The starting design is a 90-residue minibinder directed at a DUF2963 domain-containing protein from Candidatus Phytoplasma solani.

Target sequence: MKKIIKEIIDNNGYKITEESNENNQIIKRTTYNPDGVRIDWIEKYDPQTGNKIKKTYYNNLNSKKIDFIVEYDPQTGNKTKTTKQHQTK

Starting design: SLEAKLEAFKGIMSKEEALSFLVRIINRAMRLGFKDLVEKLRAKMSKEELLEKIAKKMVEKGEVPKDPEDEDKISSEALREIFEEILKEN

Predicted complex (target, then binder):
Amino acid sequence: MKKIIKEIIDNNGYKITEESNENNQIIKRTTYNPDGVRIDWIEKYDPQTGNKIKKTYYNNLNSKKIDFIVEYDPQTGNKTKTTKQHQTK
Amino acid sequence: SLEAKLEAFKGIMSKEEALSFLVRIINRAMRLGFKDLVEKLRAKMSKEELLEKIAKKMVEKGEVPKDPEDEDKISSEALREIFEEILKEN
Repeated sequence: MKKIIKEIIDNNGYKITEESNENNQIIKRTTYNPDGVRIDWIEKYDPQTGNKIKKTYYNNLNSKKIDFIVEYDPQTGNKTKTTKQHQTK
Repeated sequence: SLEAKLEAFKGIMSKEEALSFLVRIINRAMRLGFKDLVEKLRAKMSKEELLEKIAKKMVEKGEVPKDPEDEDKISSEALREIFEEILKEN
């Protein structure tokens, strides 16, 4: 299975990388902070439906740390689960 | 102060989560094309002051989300208003 990775600069000059399968279907998208280095979030997609299945939000104060993860049903596109690093009290 | 404004997020997210969320709001504004507004504010105040003013404005306008992942449910118009009002006041 071959993966194709390309770097995109969006309409406002911000870096995004996209990973596609052999059929040019996006399976992973990485959105960066404005510095173009620290990851803001990573989205994963189901290539059959084109629906997002996972979005991982990184901590904007500590880029090695994950804030939370949201999972989605690939058939409906609906959110199914959120896993948080910290519980709000 | 910034800490005082973060108390308004109590019960929704931790202090660290709120700071990260506020940075994400700035990032979203820049990606939506409000970079000129953000840059004008950065020239007038420190990062901490800007985060404090965003937090205050979000509370005033009832835009604090119930969950941190709902940052994208704040409309582009609401975000523009938040930054424009902060600029107008400072």

The binder lies across the target's strands and adjoining loops. Its helix 2 runs from target K65 and L61, past D40 and W41, to Y14, while helix 5 meets target F68, V70 and K79. All structures here, and all verdicts on whether binding rises, falls or holds, come from computation rather than measurement. Each mutant is compared with its parent, the best design up to that point.

Problem. Binder E69 forms a salt bridge with target K79, hydrogen bonds to T82 and rests on F68 and V70. What follows from E to R at position 69?

Solution. The substitution is predicted to be severely deleterious, and no reliable bound arrangement emerges. Arginine probably turns the attraction to target K79 into repulsion.

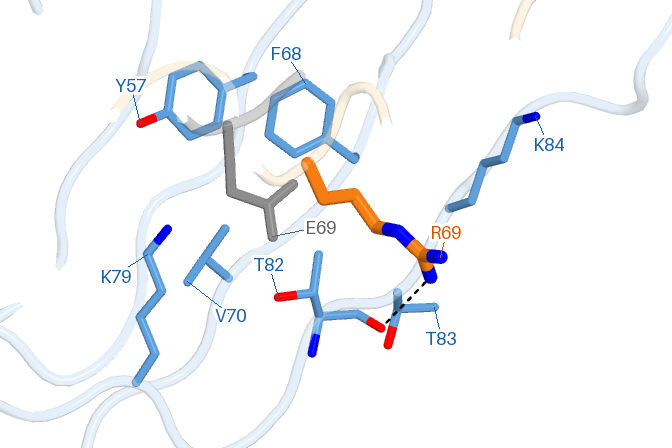
E to R at position 69 near target F68, V70, K79 and T82, with the old side chain gray, the new one orange and target residues blue. Each close-up shows one of several predicted models, with close polar atoms joined by dashes; the description keeps to bonds found in a majority of the models.

Problem. Binder E16 pairs with target K65, as E69 does with K79. What about E to V at position 16 together with E to M at position 69?

Solution. Computed binding goes down sharply, and the binder's placement becomes uncertain. Neither hydrophobic side chain can form a salt bridge, a likely cause, though their shares cannot be separated.

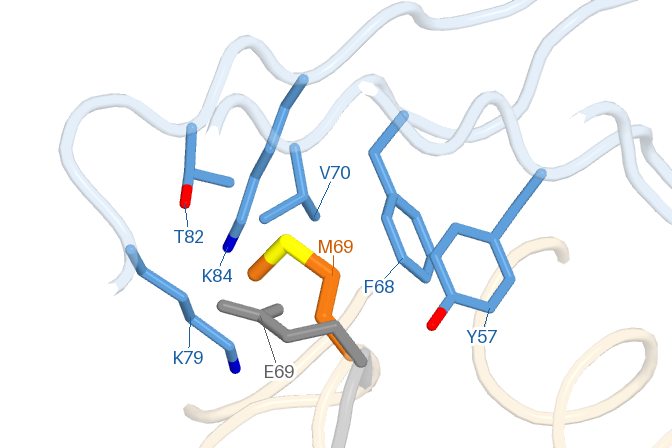
E to M at position 69, with target F68, V70, K79 and T82.

Problem. Binder E17 lies against target H86, and binder L32 grazes target N12. How does a mutant fare with E to Q at position 17 and L to F at position 32?

Solution. It comes out behind in the prediction, without a dependable docking geometry. The parent's modest contacts here do not explain the loss.

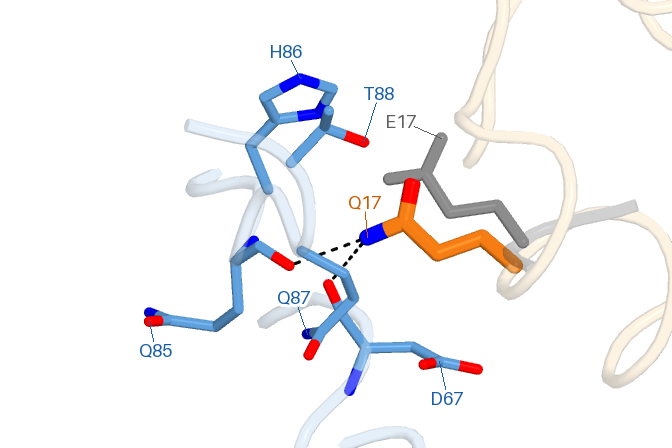
E to Q at position 17, with target D67, Q85 and H86.

Problem. Binder L19 rests on target L61. Binder R24 forms salt bridges with target D40 and D67, lies on W41 and Y57, and hydrogen bonds to the Y58 backbone. What do L to F at position 19 and R to V at position 24 do?

Solution. The pair is computed to be highly unfavorable, and the complex cannot be modelled with confidence. Valine has neither arginine's reach nor its charge, which seems the likelier cause, but phenylalanine may contribute.

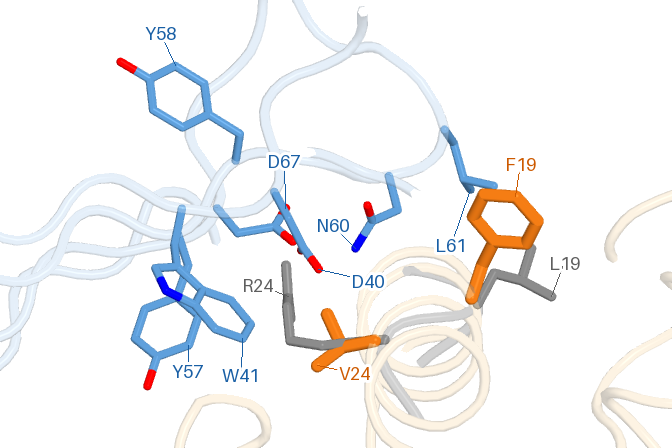
R to V at position 24 and L to F at position 19, overlaid on the parent's pose, with target D40, W41, Y57 and L61.

Problem. Binder E16 bridges to target K65, while binder S20 touches target N59 and hydrogen bonds to N60 and D67. What is the effect of E to Q at position 16 with S to A at position 20?

Solution. Predicted binding falls, and the binding mode is left in doubt. Glutamine gives up the charge and alanine the hydroxyl, so either lost polar interaction could be responsible.

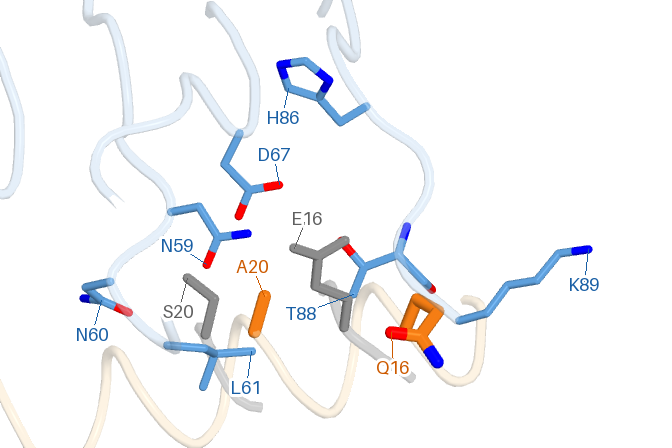
S to A at position 20 and E to Q at position 16, with target N59, N60 and D67.

Problem. Binder E17 contacts target H86, and binder E71 only brushes target W41 and Y57. Consider E to M at position 17 and E to H at position 71: which way does binding move?

Solution. The combination is predicted to be beneficial and becomes the parent. M17 lies against target F68, K84 and H86, and H71 settles on W41 and Y57, although binder R24 loses its bridge to target D67. A flexible hydrophobic chain and a ring plausibly suit these aromatic patches better than carboxylates do; neither substitution is tested alone.

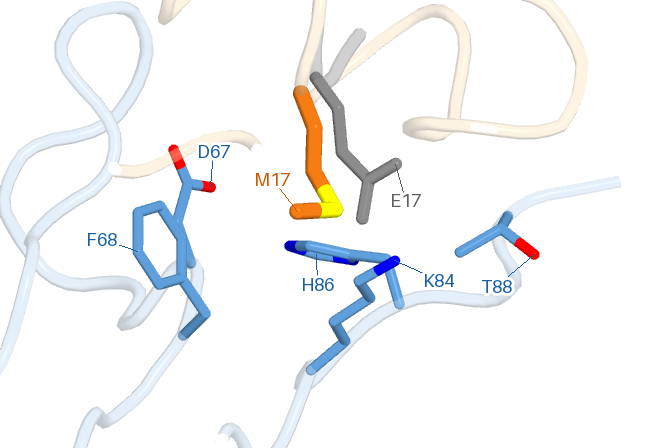
E to M at position 17, with target F68, K84 and H86.

Problem. Binder E16 still pairs with target K65, and E69 engages target Y57, F68, V70, K79 and T82. What happens with E to D at position 16 and E to I at position 69?

Solution. This mutant is computed to be unfavorable. The shorter D16 misses K65, hydrogen bonds to target N59 and sits near the like charge of target D67. I69 keeps Y57 and V70 but has no polar bonds. Binder S20 and R24 gain bonds, apparently too little to offset losing both lysine partners and some contacts elsewhere.

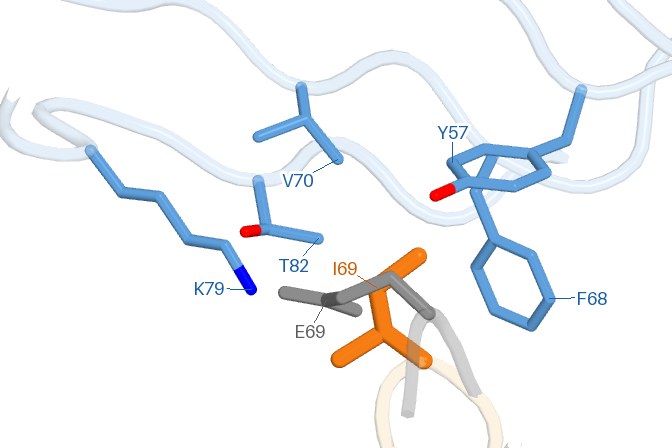
E to I at position 69, with target Y57, V70 and K79.

Problem. The binder's own D67, in a loop, hardly reaches target K79, and binder S75 has no lasting target contact. What comes of D to E at position 67 and S to T at position 75?

Solution. Computed binding goes up, and both substitutions are carried forward. E67 forms a salt bridge with K79, T75 stays out of contact, and binder R24 regains its bridge to target D67. Glutamate's extra methylene probably supplies the reach, though a contribution from threonine cannot be excluded.

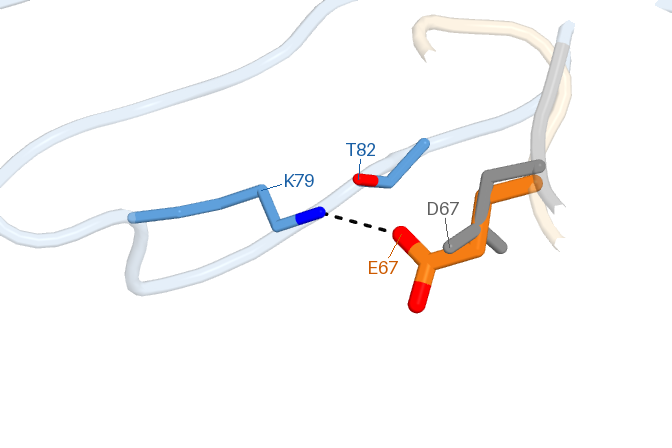
D to E at position 67, with target K79 and T82.

Problem. Binder R28, in helix 2, makes no persistent contact with the target. Does R to E at position 28 matter?

Solution. It is predicted to be advantageous and joins the parent. E28 finds no steady partner either; binder R31 gains contact with target W41, while R24 again loses target D67. The contacts offer no clear explanation, though removing a positive charge near R24 and R31 might help position them.

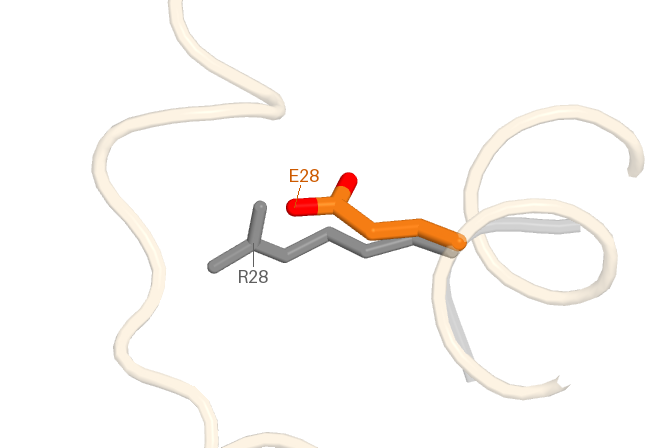
R to E at position 28, with no target residue close enough to be drawn.

Problem. Binder I12 makes a backbone hydrogen bond with target K84, and binder L32 skims target N12. How do I to L at position 12 and L to Y at position 32 perform?

Solution. They are predicted to be neutral, so the parent stays. L12 keeps the bond, which needs no particular side chain, and the new tyrosine remains at the fringe of the interface.

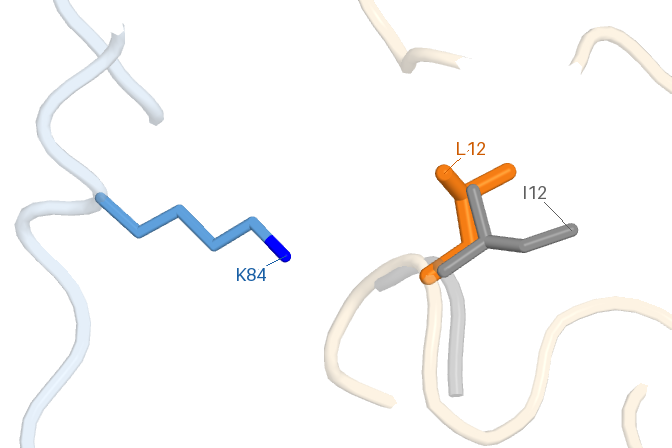
I to L at position 12, with target K84.

Problem. Binder R31 bridges to target D40, lies on Y14 and W41, and makes backbone-involving hydrogen bonds with target N12 and Y32. Binder E69 holds target K79 and T82. What results from R to N at position 31 and E to Q at position 69?

Solution. The mutant comes out far behind in the prediction. N31 retains only Y14, and binder N27 also loses its bond to D40. Q69 preserves most of the packing and the T82 bond, but lets go of K79. Charge probably matters at one or both sites, since even glutamate's close mimic cannot form the salt bridge.

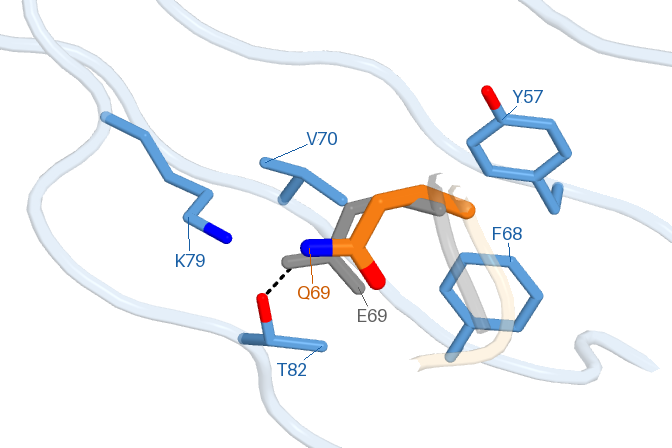
E to Q at position 69, with target F68, K79 and T82.

Problem. Binder M17 sits against target D67, F68 and K84, and binder P68 against target F68 and K84. What about M to W at position 17 and P to G at position 68?

Solution. Together they are predicted to be very damaging. W17 keeps methionine's contacts and adds target H86, but G68 scarcely meets the surface. Binder D70 gains target Y57 and K79, while E69 loses Y57 and I12 its backbone bond. Glycine may loosen the helix 5 region that proline stiffened, or tryptophan's bulk may shift the fit.

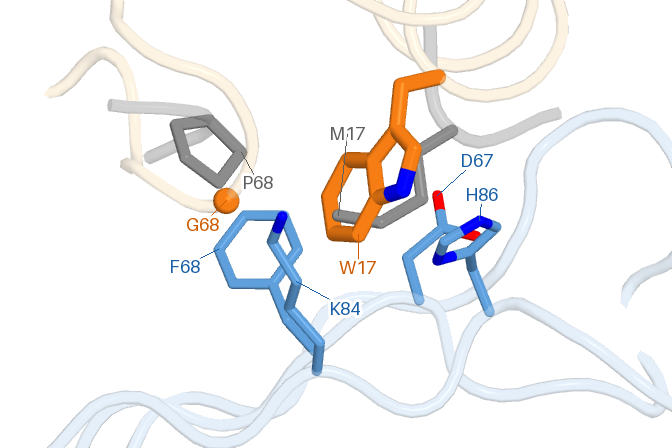
M to W at position 17 and P to G at position 68, with target F68, K84 and H86.

Problem. Binder S14 sits in a loop without a regular target partner. What does S to W at position 14 do?

Solution. It is predicted to be tolerated, with no real gain, and is not kept. W14 lies on target K84, Q85 and H86. Packing along this polar stretch perhaps repays little, so added contact need not improve predicted binding.

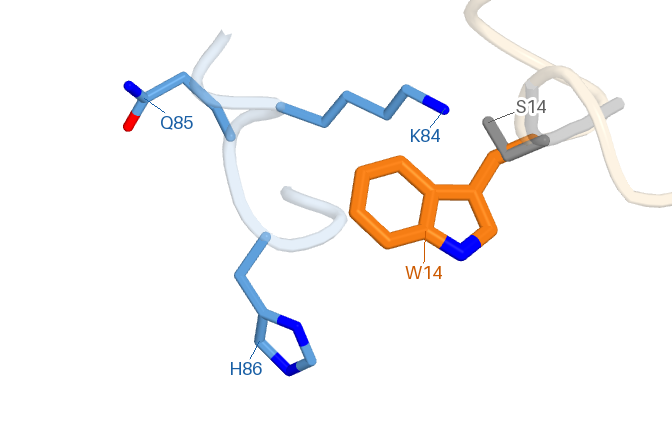
S to W at position 14, with target K84, Q85 and H86.

Problem. Binder E28 has no stable target contact, and binder D72 barely reaches target K55. How does the design respond to E to N at position 28 and D to E at position 72?

Solution. The pair is computed to be favorable and becomes the parent. E72 forms a salt bridge with K55 and hydrogen bonds to target Y57. N28 just grazes target W41, and binder R31 leaves Y14. The longer acid is the likely source of the gain, although it is not tested alone.

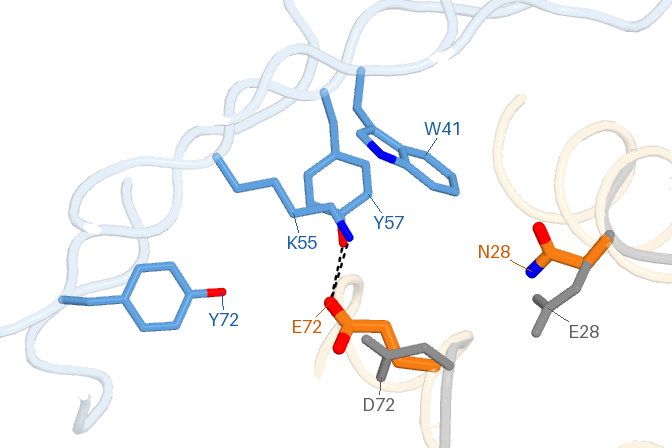
D to E at position 72 and E to N at position 28, with target W41, K55 and Y57.

Problem. Binder R24 bridges to target D40, rests on W41 and Y57, and bonds to the Y58 backbone. What is the effect of R to K at position 24?

Solution. Computed binding goes down steeply. K24 keeps D40, Y57 and Y58 and adds target N60, but leaves W41. Binder H71 also loses W41 and its hydrogen bond to Y57. Positive charge alone seems insufficient: arginine's flat guanidinium probably fits against the aromatic rings in a way neither lysine nor valine can.

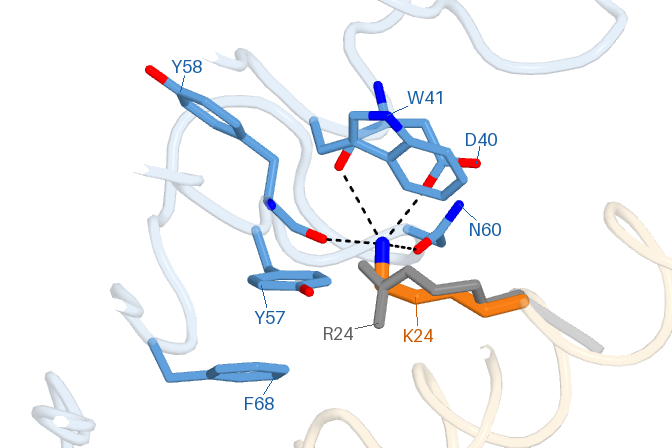
R to K at position 24, with target D40, W41, Y57 and N60.

Problem. Binder R31 engages target N12, Y32, D40 and W41, while binder E72 holds target K55 and Y57. What follows from R to N at position 31 with E to A at position 72?

Solution. The prediction is strongly unfavorable, with no trustworthy model of the complex. Both substitutions remove a side chain that made a salt bridge. The shorter asparagine appears in both poorly faring mutants at position 31, which implicates the loss of arginine without isolating it.

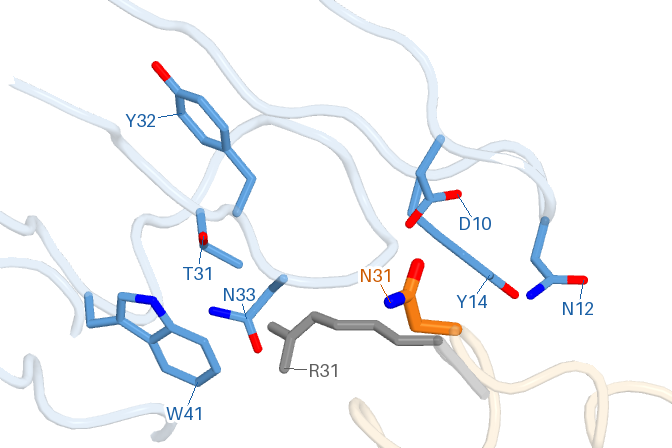
R to N at position 31, overlaid on the parent's pose, with target N12, Y14, Y32 and W41.

The best design overall carries M17, N28, E67, H71, E72 and T75. It comes out far ahead of the start in the prediction, with a confidently modelled interface.

Final design: SLEAKLEAFKGIMSKEMALSFLVRIINNAMRLGFKDLVEKLRAKMSKEELLEKIAKKMVEKGEVPKEPEDHEKITSEALREIFEEILKEN

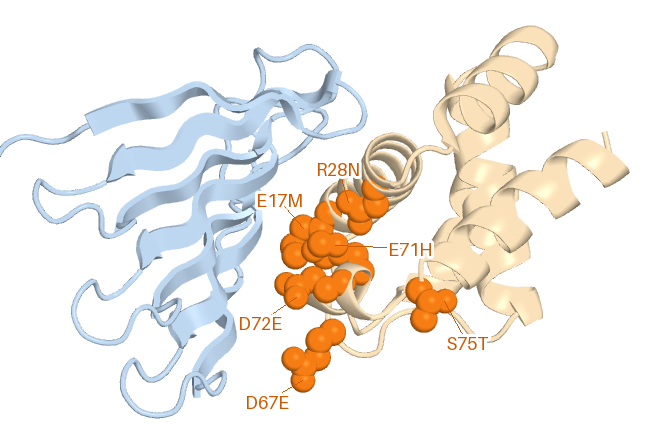
The final complex, with the target pale blue, the binder pale orange and side chains that differ from the start as orange spheres.

For this target, the predictions favor arginines at binder positions 24 and 31, meeting target D40 and W41, with the clearest evidence at 24. They favor glutamates at 16, 67, 69 and 72, long enough to reach target K65, K79 and K55. Methionine at 17 and histidine at 71 appear to suit the aromatic patches, and S20 and P68 are best retained, though these conclusions rest on paired substitutions.

The predictions argue against a positive or uncharged residue at 69, lysine in place of arginine at 24, shorter acids facing the target's lysines, and arginine at 28. Extra bulk at the edge, as at binder position 14, brings no computed gain.